A binder for this site on the tRNA (guanine-N(7)-)-methyltransferase of Alphaproteobacteria faced a mixed chemical problem. Aromatic side chains, which favor burial, lay beside an exposed strand edge and charged groups, which are costly to bury without polar partners. All structures and binding effects described here came from computational prediction, not from experiment.

Target: MLTKKGQLVQNTKLHGRKKTRSSGKENQRIIRDIFPNYKLKLEDIQVDLMKKNMIELEIGFGFGEHILHQAVTNPNNSFIGAEPFLGGIISLSKKIDERKLSNIKIYNGNAIDVVDTLEKNTLNKIYILFPDPWPKKRHHKRRLISRYNLDKFSNVLKKGGQLFIATDHEEYQYWILGIMSNRSDFRWICSSCDDFKSKPYEYPETKYEKKAILAGRRPVYLNFEKN

Starting nanobody: QVQLVESGGGLVQAGGSLRLSCAASGSVFNINLMGWYRQAPGKQRELVAAIFSGGTTLYADSVKGRFTISRDNAKNTVYLQMNSLKPGDTAVYYCNLVMPEGKYYTQYWGQGTQVTVSS

The predicted pose of the binder on its target:
């Protein structure tokens, strides 16, 4: 169902994309000629991950600023990025190709498809940066951070693996703290003795994060370790 | 050791008010976050309100505008002023305190205090 949700968004994007004449043709070329070199096919996931020791997943990577930074600075780690929107796929594919990176695979779709396909105890880290808060109560079942999805994340994380969550939405902050308080499979990490309101040094500033801070919103950066 | 003791619960009619307090004692240093959770019978524990060391507050939507969290750092005490109480606020209310201890944030919990709101 979540994969079909990504497909439905694709249909509306055909008309609402911020196209220019040359940008549209270049984008189609990137999708056709570049993205396939970095595409994660779910049927190939076990082969793609064979012999990989440090595997990390970013859910909803946006324009790919964070996952790109992590892949460049950690060349021995393997990264999977999941993003349903083509603008992000195009941006990240181009940047990976320009740098000739070999340690990132891209899934164009719902990250839960990736998580459902992974074997248990596979991932060393999951990043969830600024997920959609779905502020209306009737939409809360759409939230990525849920009991059901947290069970899935816990299942695919190795012991000692990390779940990193950033959000600038106040109501979602209390939601996450509340849900996590009912679980014993994660421990809350105190990184570098910094307050969880400070971004870890090793993480880059993203366009979304900069916009949120300029708008006066206060992000929190919550890191959890799988027991 | 750290001990948390809640007080101020009780029976109140809908529309009434209660003030909960929670005093922390023992080896309490560098409190990062203090908060209140509640648990109704048959339901999971939910966050009600939290206050960070810097004074920033968070509230559940269901209590926003009715409840106010505050803290007295000199007394290591957190308060929850609960106004315009509704029967749906009936629960055991637990005080929560978060402190950095080595690699982890350690959470401490009180014993809980019952709040019952009659219609």
């Amino acid at each position: 169902m979540l994969t079909k949700k990504g497909q439905l968004v694709q249909n509306t994007k055909l008309h609402g994309r911020k196209k220019t004449r040359s940008s549209g043709k270049e984008n189609q070329r990137i999708i056709r000629d570049i993205f396939p070199n970095y595409k994660l096919k779910l049927e190939d996931i076990q082969v793609d991950l064979m012999k990989k020791n440090m595997i990390e997943l970013e859910i909803g990577f946006g324009f790919g600023e964070h996952i790109l930074h992590q892949a460049v600075t950690n060349p021995n780690n393997s990264f999977i990025g999941a993003e349903p929107f083509l603008g992000g796929i195009i941006s990240l594919s181009k940047k990976i190709d320009e740098r000739k990176l070999s340690n990132i695979k891209i899934y164009n779709g719902n990250a839960i498809d990736v998580v459902d396909t992974l074997e248990k105890n596979t991932l060393n880290k999951i990043y969830i940066l600024f997920p959609d808060p779905w502020p209306k109560k009737r939409h809360h079942k759409r939230r990525l951070i849920s009991r059901y999805n947290l069970d899935k994340f816990s299942n695919v994380l190795k012991k000692g693996g990390q779940l990193f969550i950033a959000t600038d939405h106040e109501e979602y902050q209390y939601w996450i703290l509340g849900i996590m308080s009912n679980r014993s499979d994660f421990r809350w990490i105190c990184s570098s003795c910094d307050d969880f309101k400070s971004k870890p040094y090793e993480y880059p500033e993203t366009k979304y994060e900069k916009k949120a801070i300029l708008a006066g919103r206060r992000p929190v950066y919550l890191n959890f370790e799988k027991n | 050791q750290v001990q948390l003791v809640e007080s101020g619960g009780g029976l109140v009619q809908a529309g009434g008010s209660l003030r909960l307090s929670c005093a922390a004692s023992g080896s309490v240093f560098n409190i990062n976050l203090m908060g209140w959770y509640r648990q109704a019978p048959g339901k999971q524990r939910e966050l009600v309100a939290a206050i960070f060391s810097g004074g920033t507050t968070l509230y559940a939507d269901s209590v926003k505008g009715r409840f106010t969290i505050s803290r007295d750092n000199a007394k290591n005490t957190v308060y929850l002023q609960m106004n315009s109480l509704k029967p749906g606020d009936t629960a055991v209310y637990y005080c929560n305190l978060v402190m950095p201890e080595g690699k982890y944030y350690t959470q401490y919990w009180g014993q809980g205090t019952q709040v019952t709101v009659s219609s």

Numbering ran sequentially along each chain, not by an antibody scheme, and every residue named from 170 upward belongs to the target. The nanobody's framework lay against the helix carrying Tyr174, CDR1 and CDR2 met Phe196, and CDR3 paired with the backbone at Trp188 and Cys190. Each candidate was compared with its parent, the best design up to that point.

## Candidate 1: Gly54Asp/Thr56Pro/Tyr105Asn

In CDR2, Gly54 had no stable contact and Thr56 hydrogen-bonded to Lys197. In CDR3, Tyr105 lay across Trp188, Ile189, Cys190 and Phe196. Predicted affinity increased greatly, and this candidate became the parent.

Asp54 formed a salt bridge with Lys197, Pro56 grazed Arg218, and Asn105 made backbone hydrogen bonds to Cys190 as well as Trp188. Charge pairing and better strand pairing may both have helped, but no mutation could be credited alone.

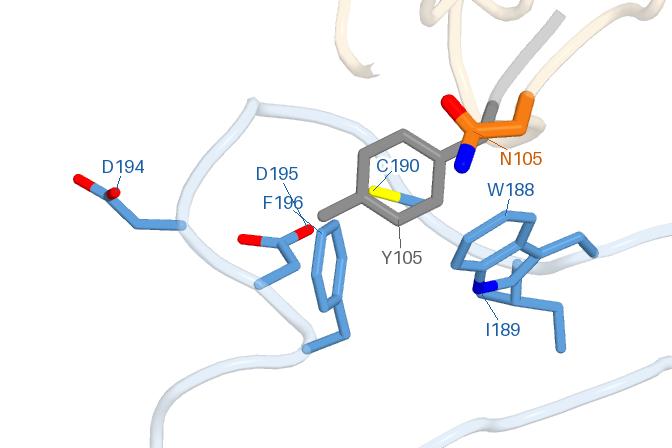
Tyr105Asn, with the old side chain in gray, the new in orange, and target residues including Trp188, Cys190 and Phe196 in blue. The close-ups each come from a single predicted structure, whose polar contacts are dashed; the text follows the consensus of the predictions, so the two can differ.

## Candidate 2: Pro56Thr/Tyr104Ser

Pro56 only brushed Arg218, whereas Tyr104 in CDR3 rested on Arg187, Ile189 and Glu225 and hydrogen-bonded to both charged residues. The candidate scored far below the parent. No reliable complex was obtained, so blaming the missing ring remained conjecture.

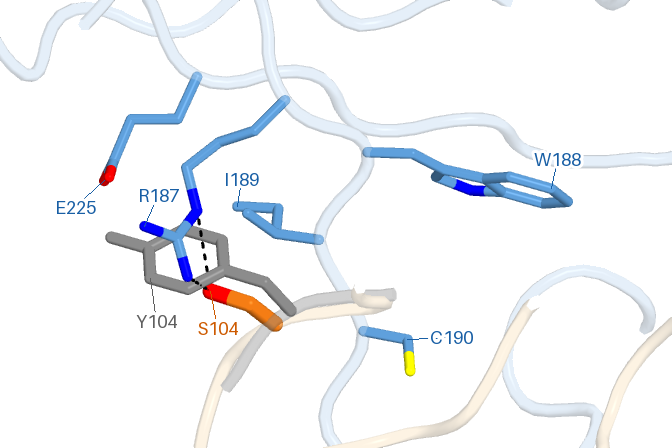
Tyr104Ser beside target Arg187, Ile189 and Glu225.

## Candidate 3: Tyr104Lys

The same tyrosine, bridging Arg187 and Glu225, was replaced on its own. Predicted affinity decreased sharply, and the binding geometry was again uncertain. Lysine might have paired with Glu225, but it probably could not stand in for a flat, neutral ring beside the positive Arg187.

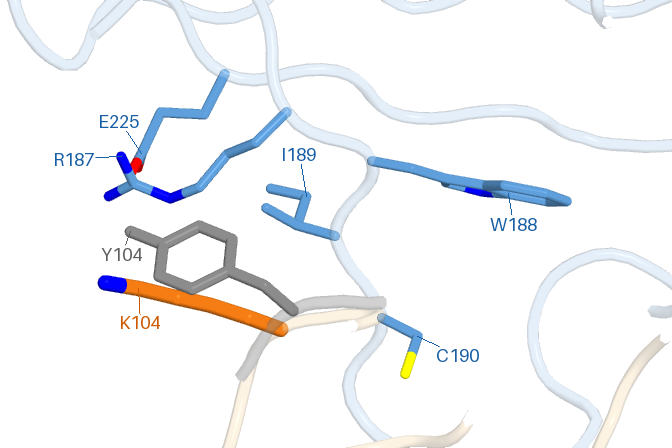
Tyr104Lys with target Arg187, Ile189 and Glu225.

## Candidate 4: Pro56Gly/Leu58Met/Asn105Tyr

Pro56 skimmed Arg218, Leu58 in CDR2 lay against Glu170, Gln173 and Tyr174, and Asn105 paired with Trp188 and Cys190. This combination scored below the parent.

Gly56 had no lasting contact, and Met58 retained only Gln173. Tyr105 reached the loop around Asp195 but lacked the backbone bond to Cys190. Poorer helix coverage or a more flexible CDR2 may have contributed.

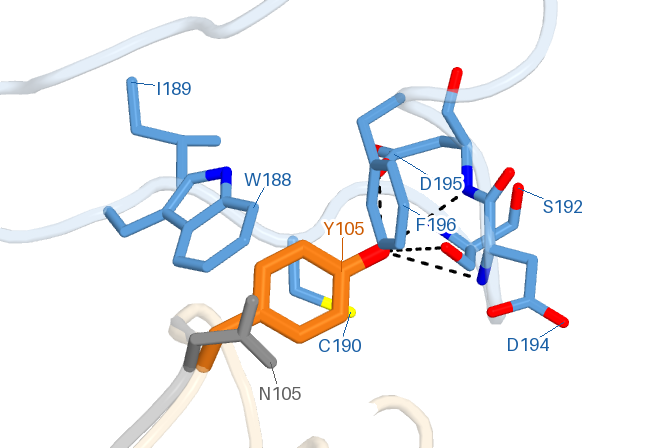
Asn105Tyr among target Trp188, Cys190, Asp195 and Phe196.

## Candidate 5: Asn32Val/Tyr59Lys

Asn32 in CDR1 touched Cys193 and hydrogen-bonded to its backbone, while Tyr59 in CDR2 hardly reached Tyr174. Predicted affinity increased, and both mutations were carried forward.

Val32 nestled against Cys193 and Phe196, while Lys59 stayed peripheral. Nonpolar packing by valine was the likelier explanation, although it was not tested separately. The gain came despite the loss of Asn105's backbone bond to Cys190.

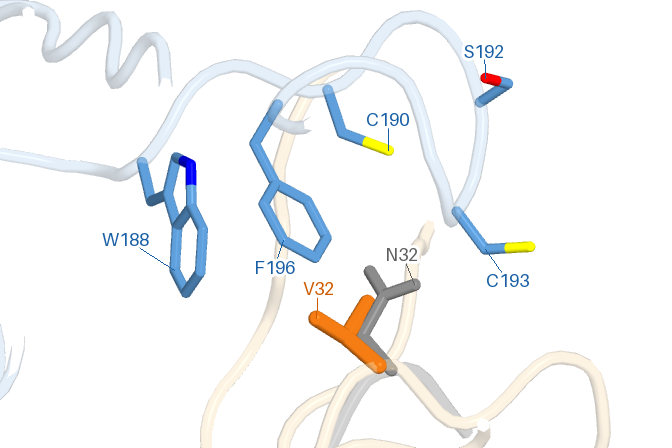
Asn32Val near target Cys193 and Phe196.

## Candidate 6: Tyr104Phe/Asn105Tyr

Tyr104 hydrogen-bonded to Arg187 and Glu225, and Asn105 sat against Trp188 and Cys190. The double mutant scored far below the parent.

Phe104 preserved the ring's packing but made neither hydrogen bond, while Tyr105 added loop contacts. That pattern suggested the missing hydroxyl at 104 mattered, though this pair alone could not establish it.

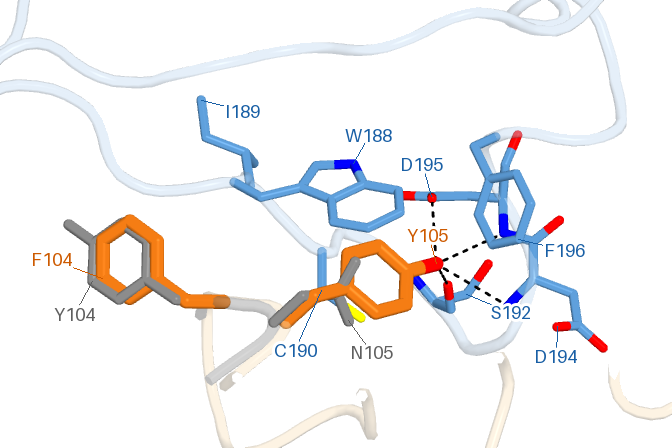
Tyr104Phe/Asn105Tyr with target Trp188, Ile189, Asp195 and Phe196.

## Candidate 7: Asn30Leu

Asn30 in CDR1 leaned on Cys193. Predicted affinity was essentially unchanged, and the parent was kept. Leu30 made only glancing contact with Cys193, so it presumably buried little of its nonpolar surface.

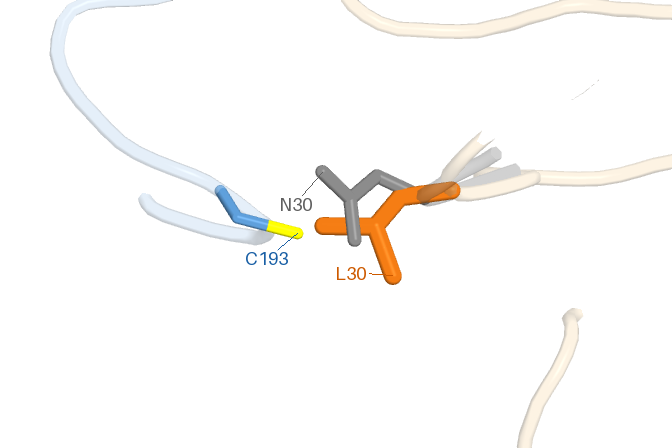
Asn30Leu next to target Cys193.

## Candidate 8: Val28Ile/Asn105Tyr

Val28 in CDR1 had no consistent target contact, and Asn105 touched Trp188 and Cys190. The candidate scored about level with the parent and was not adopted.

Ile28 remained off the interface. Tyr105 added packing and hydrogen bonds around Ser192, Asp194 and Asp195 for no net benefit, perhaps because those polar groups had to shed water. Unless Ile28 masked a cost, Tyr105 was roughly neutral here, which pointed to Tyr104Phe as the liability in candidate 6.

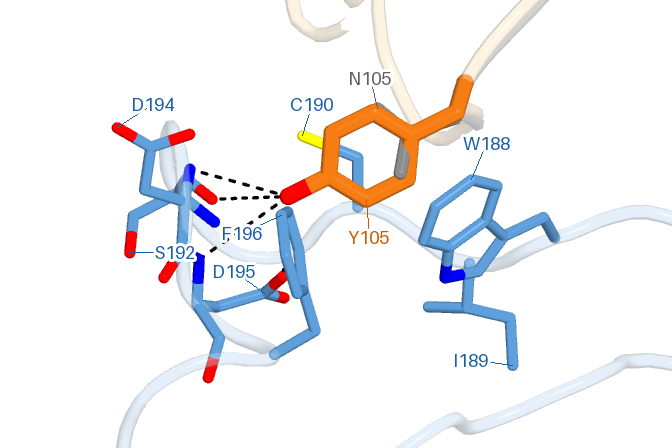
Asn105Tyr alongside target Trp188, Ser192, Asp194 and Asp195.

## Candidate 9: Val32Met/Asn105Tyr

Val32 contacted Cys193 and Phe196, while Asn105 met Trp188 and Cys190. A large decrease in predicted affinity followed.

Met32 traded Cys193 for Trp188, the binder's Leu33 lost Trp188, and Tyr105 did not reach Phe196. Given candidate 8, the longer methionine probably fitted poorly, either by itself or by crowding the tyrosine.

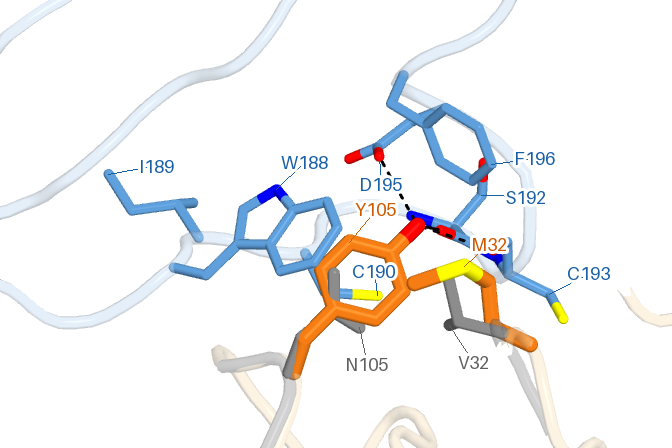
Val32Met/Asn105Tyr around target Trp188, Cys193 and Phe196.

## Candidate 10: Asp54Gln/Tyr104Ile

Asp54 held the salt bridge to Lys197, and Tyr104 spanned Arg187, Trp188, Ile189 and Glu225. Replacing both left the candidate scoring far below the parent.

Gln54 hydrogen-bonded to Asp194 instead, Ile104 touched only Arg187, and the binder's Lys103 lost its salt bridge to Glu225. The loss of charge pairs and of broad ring packing could each have been costly.

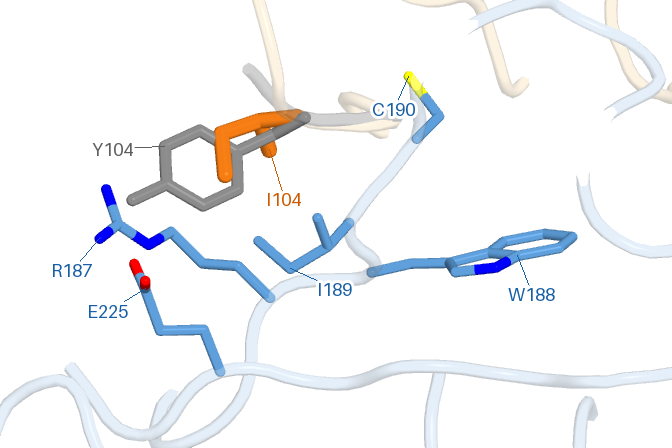
Tyr104Ile facing target Arg187, Trp188, Ile189 and Glu225.

## Candidate 11: Phe52Leu/Asp54Asn/Pro100Leu

Phe52 in CDR2 met Phe196, Asp54 paired with Lys197, and Pro100 in CDR3 rested on Cys190 and Cys193. Predicted affinity decreased steeply.

Leu52 added contact with Lys197 and Leu100 with Ser192, but Asn54 merely brushed Asp194 and Lys197. An aromatic ring, a charge and proline's rigidity had been removed together, so the cause could not be assigned.

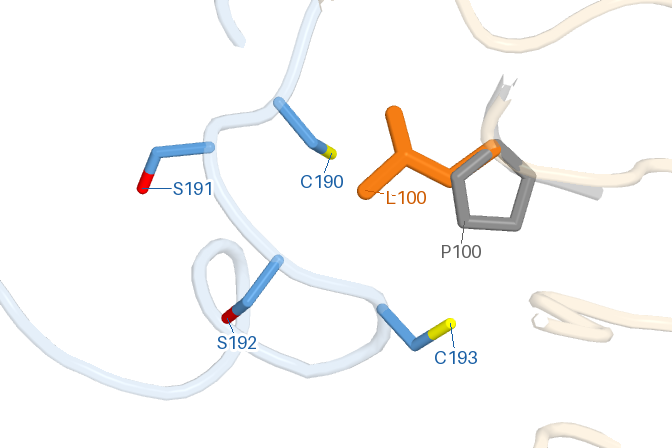
Pro100Leu by the target loop from Cys190 to Cys193.

## Candidate 12: Leu58Phe/Lys59Trp

Leu58 lay on Gln173 and Tyr174, and Lys59 just reached Tyr174. With aromatic residues at both positions, the candidate scored below the parent.

Phe58 contacted Glu171 and Tyr174, and Trp59 found no steady partner. In the framework, Leu47 lost its backbone hydrogen bond to Tyr174 and Ala60 lost its packing there, suggesting that the extra bulk disturbed the fit against the helix.

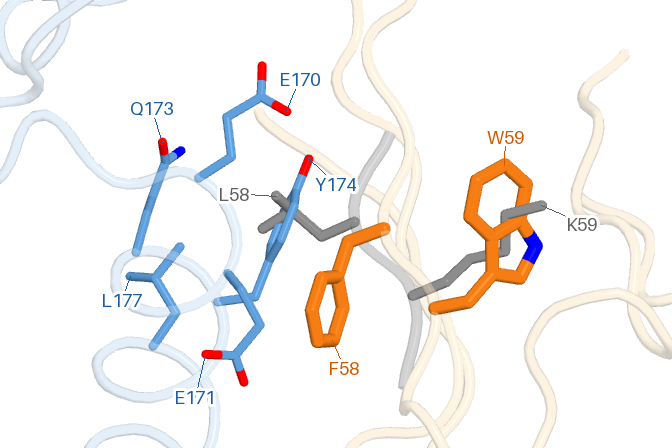
Leu58Phe/Lys59Trp near target Glu171, Gln173 and Tyr174.

## Candidate 13: Gly102Phe

Gly102 in CDR3 made marginal contact with Cys190. Predicted affinity stayed about the same, so the parent stood. Phe102 was equally marginal, apparently finding no surface to cover. The salt bridge from Lys103 to Glu225 disappeared without an evident net penalty.

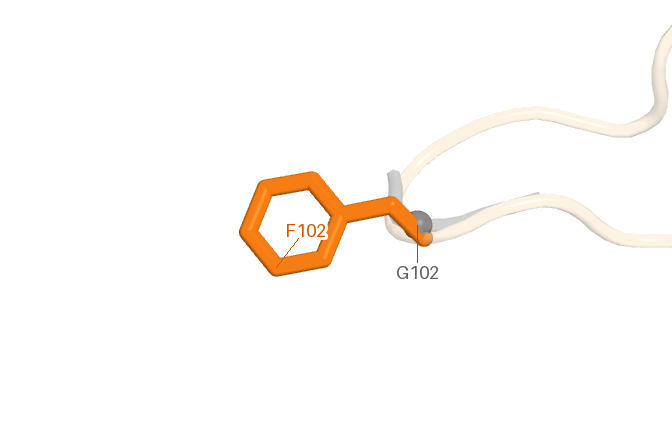
Gly102Phe, with no target residue near enough to be drawn.

## Candidate 14: Lys103Tyr

Lys103 in CDR3 paired with Cys190 through its backbone and with Glu225 through its charge. The mutant scored far below the parent.

Tyr103 kept the backbone bond but lost the salt bridge, and neighboring Tyr104 came off Trp188. Removing a positive charge near Glu225 plausibly hurt. However, candidate 13 had tolerated losing that bridge, so the contacts did not fully explain the size of the drop.

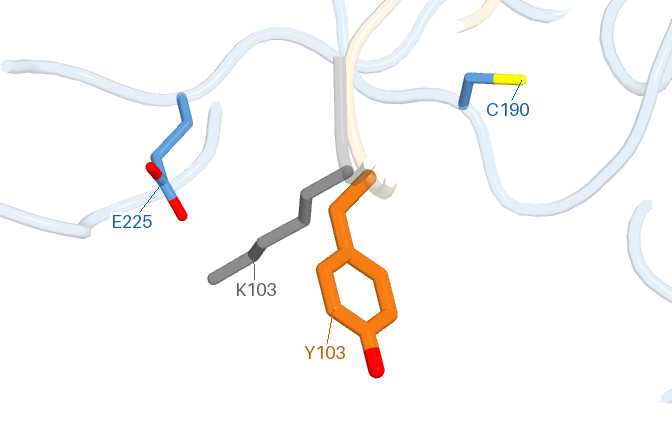
Lys103Tyr with target Cys190 and Glu225.

## Candidate 15: Tyr104Arg

Tyr104 covered the stretch from Arg187 to Ile189 and hydrogen-bonded to Arg187 and Glu225. With arginine there, predicted affinity decreased greatly.

Arg104 formed a salt bridge with Glu225 but placed its charge close to Arg187. Elsewhere, Val32 lost Phe196 and Asp54 approached the like-charged Asp194. Repulsion and lost packing probably outweighed the new ion pair.

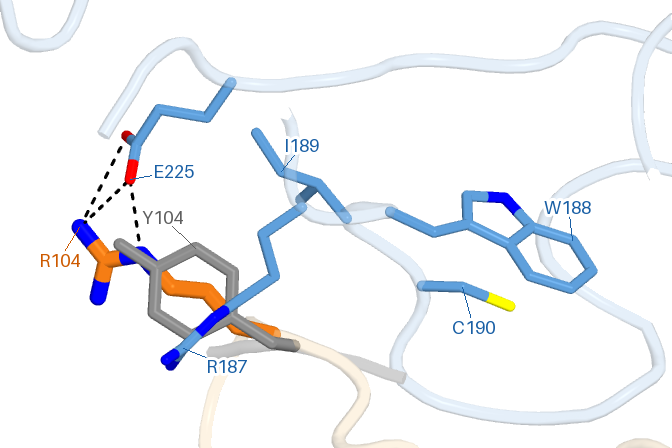
Tyr104Arg beside target Arg187 and Glu225.

## Candidate 16: Phe52Trp

Phe52 touched only Phe196. The candidate scored above the parent and replaced it.

Trp52 contacted Leu177, Trp188, Phe196, Arg218 and Val220 and hydrogen-bonded to Gln173. The larger indole probably filled a mostly nonpolar hollow while offering its NH to a polar neighbor. Asp54 now lay against Lys197 without a salt bridge to it, and paired with Arg218.

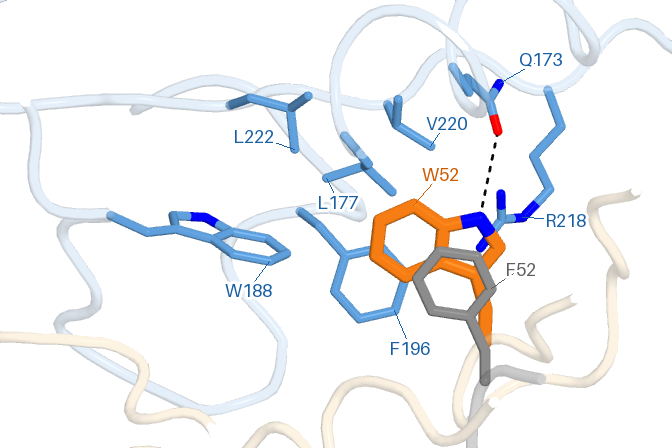
Phe52Trp among target Gln173, Leu177, Trp188, Phe196, Arg218 and Val220.

## What the site favored

Candidate 16 was the best design overall. It carried Asn32Val/Phe52Trp/Gly54Asp/Thr56Pro/Tyr59Lys/Tyr105Asn, and its predicted affinity was far above that of the start.

Final nanobody: QVQLVESGGGLVQAGGSLRLSCAASGSVFNIVLMGWYRQAPGKQRELVAAIWSDGPTLKADSVKGRFTISRDNAKNTVYLQMNSLKPGDTAVYYCNLVMPEGKYNTQYWGQGTQVTVSS

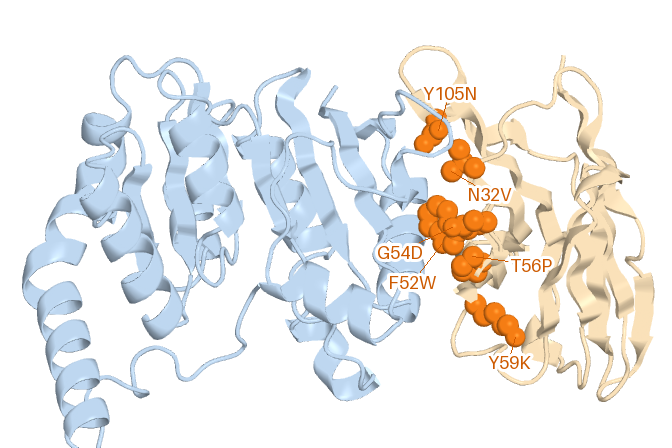
The final complex, with the target in pale blue, the binder in pale orange, and side chains that differ from the start as orange spheres.

The predictions favored well-fitted nonpolar side chains around the target's Trp188 and Phe196: tryptophan at binder position 52 and, less certainly, compact valine at 32. Along the strand edge they favored backbone pairing by CDR3, with lysine at 103 near Glu225 and tyrosine at 104, which supplied both a ring for packing and a neutral hydroxyl for hydrogen bonding. Aspartate at 54 suited the basic Lys197 and Arg218, and leucine at 58 suited the helix at Tyr174, although both inferences rested on combined mutations.

Position 105 appeared to accept asparagine or tyrosine, and extra hydrophobic bulk at 30 or 102 brought no predicted gain. The changes to avoid, by these predictions, were replacing Tyr104, even with a positive residue able to pair with Glu225, exchanging Lys103 for tyrosine, and probably enlarging the side chains at 32 or 58.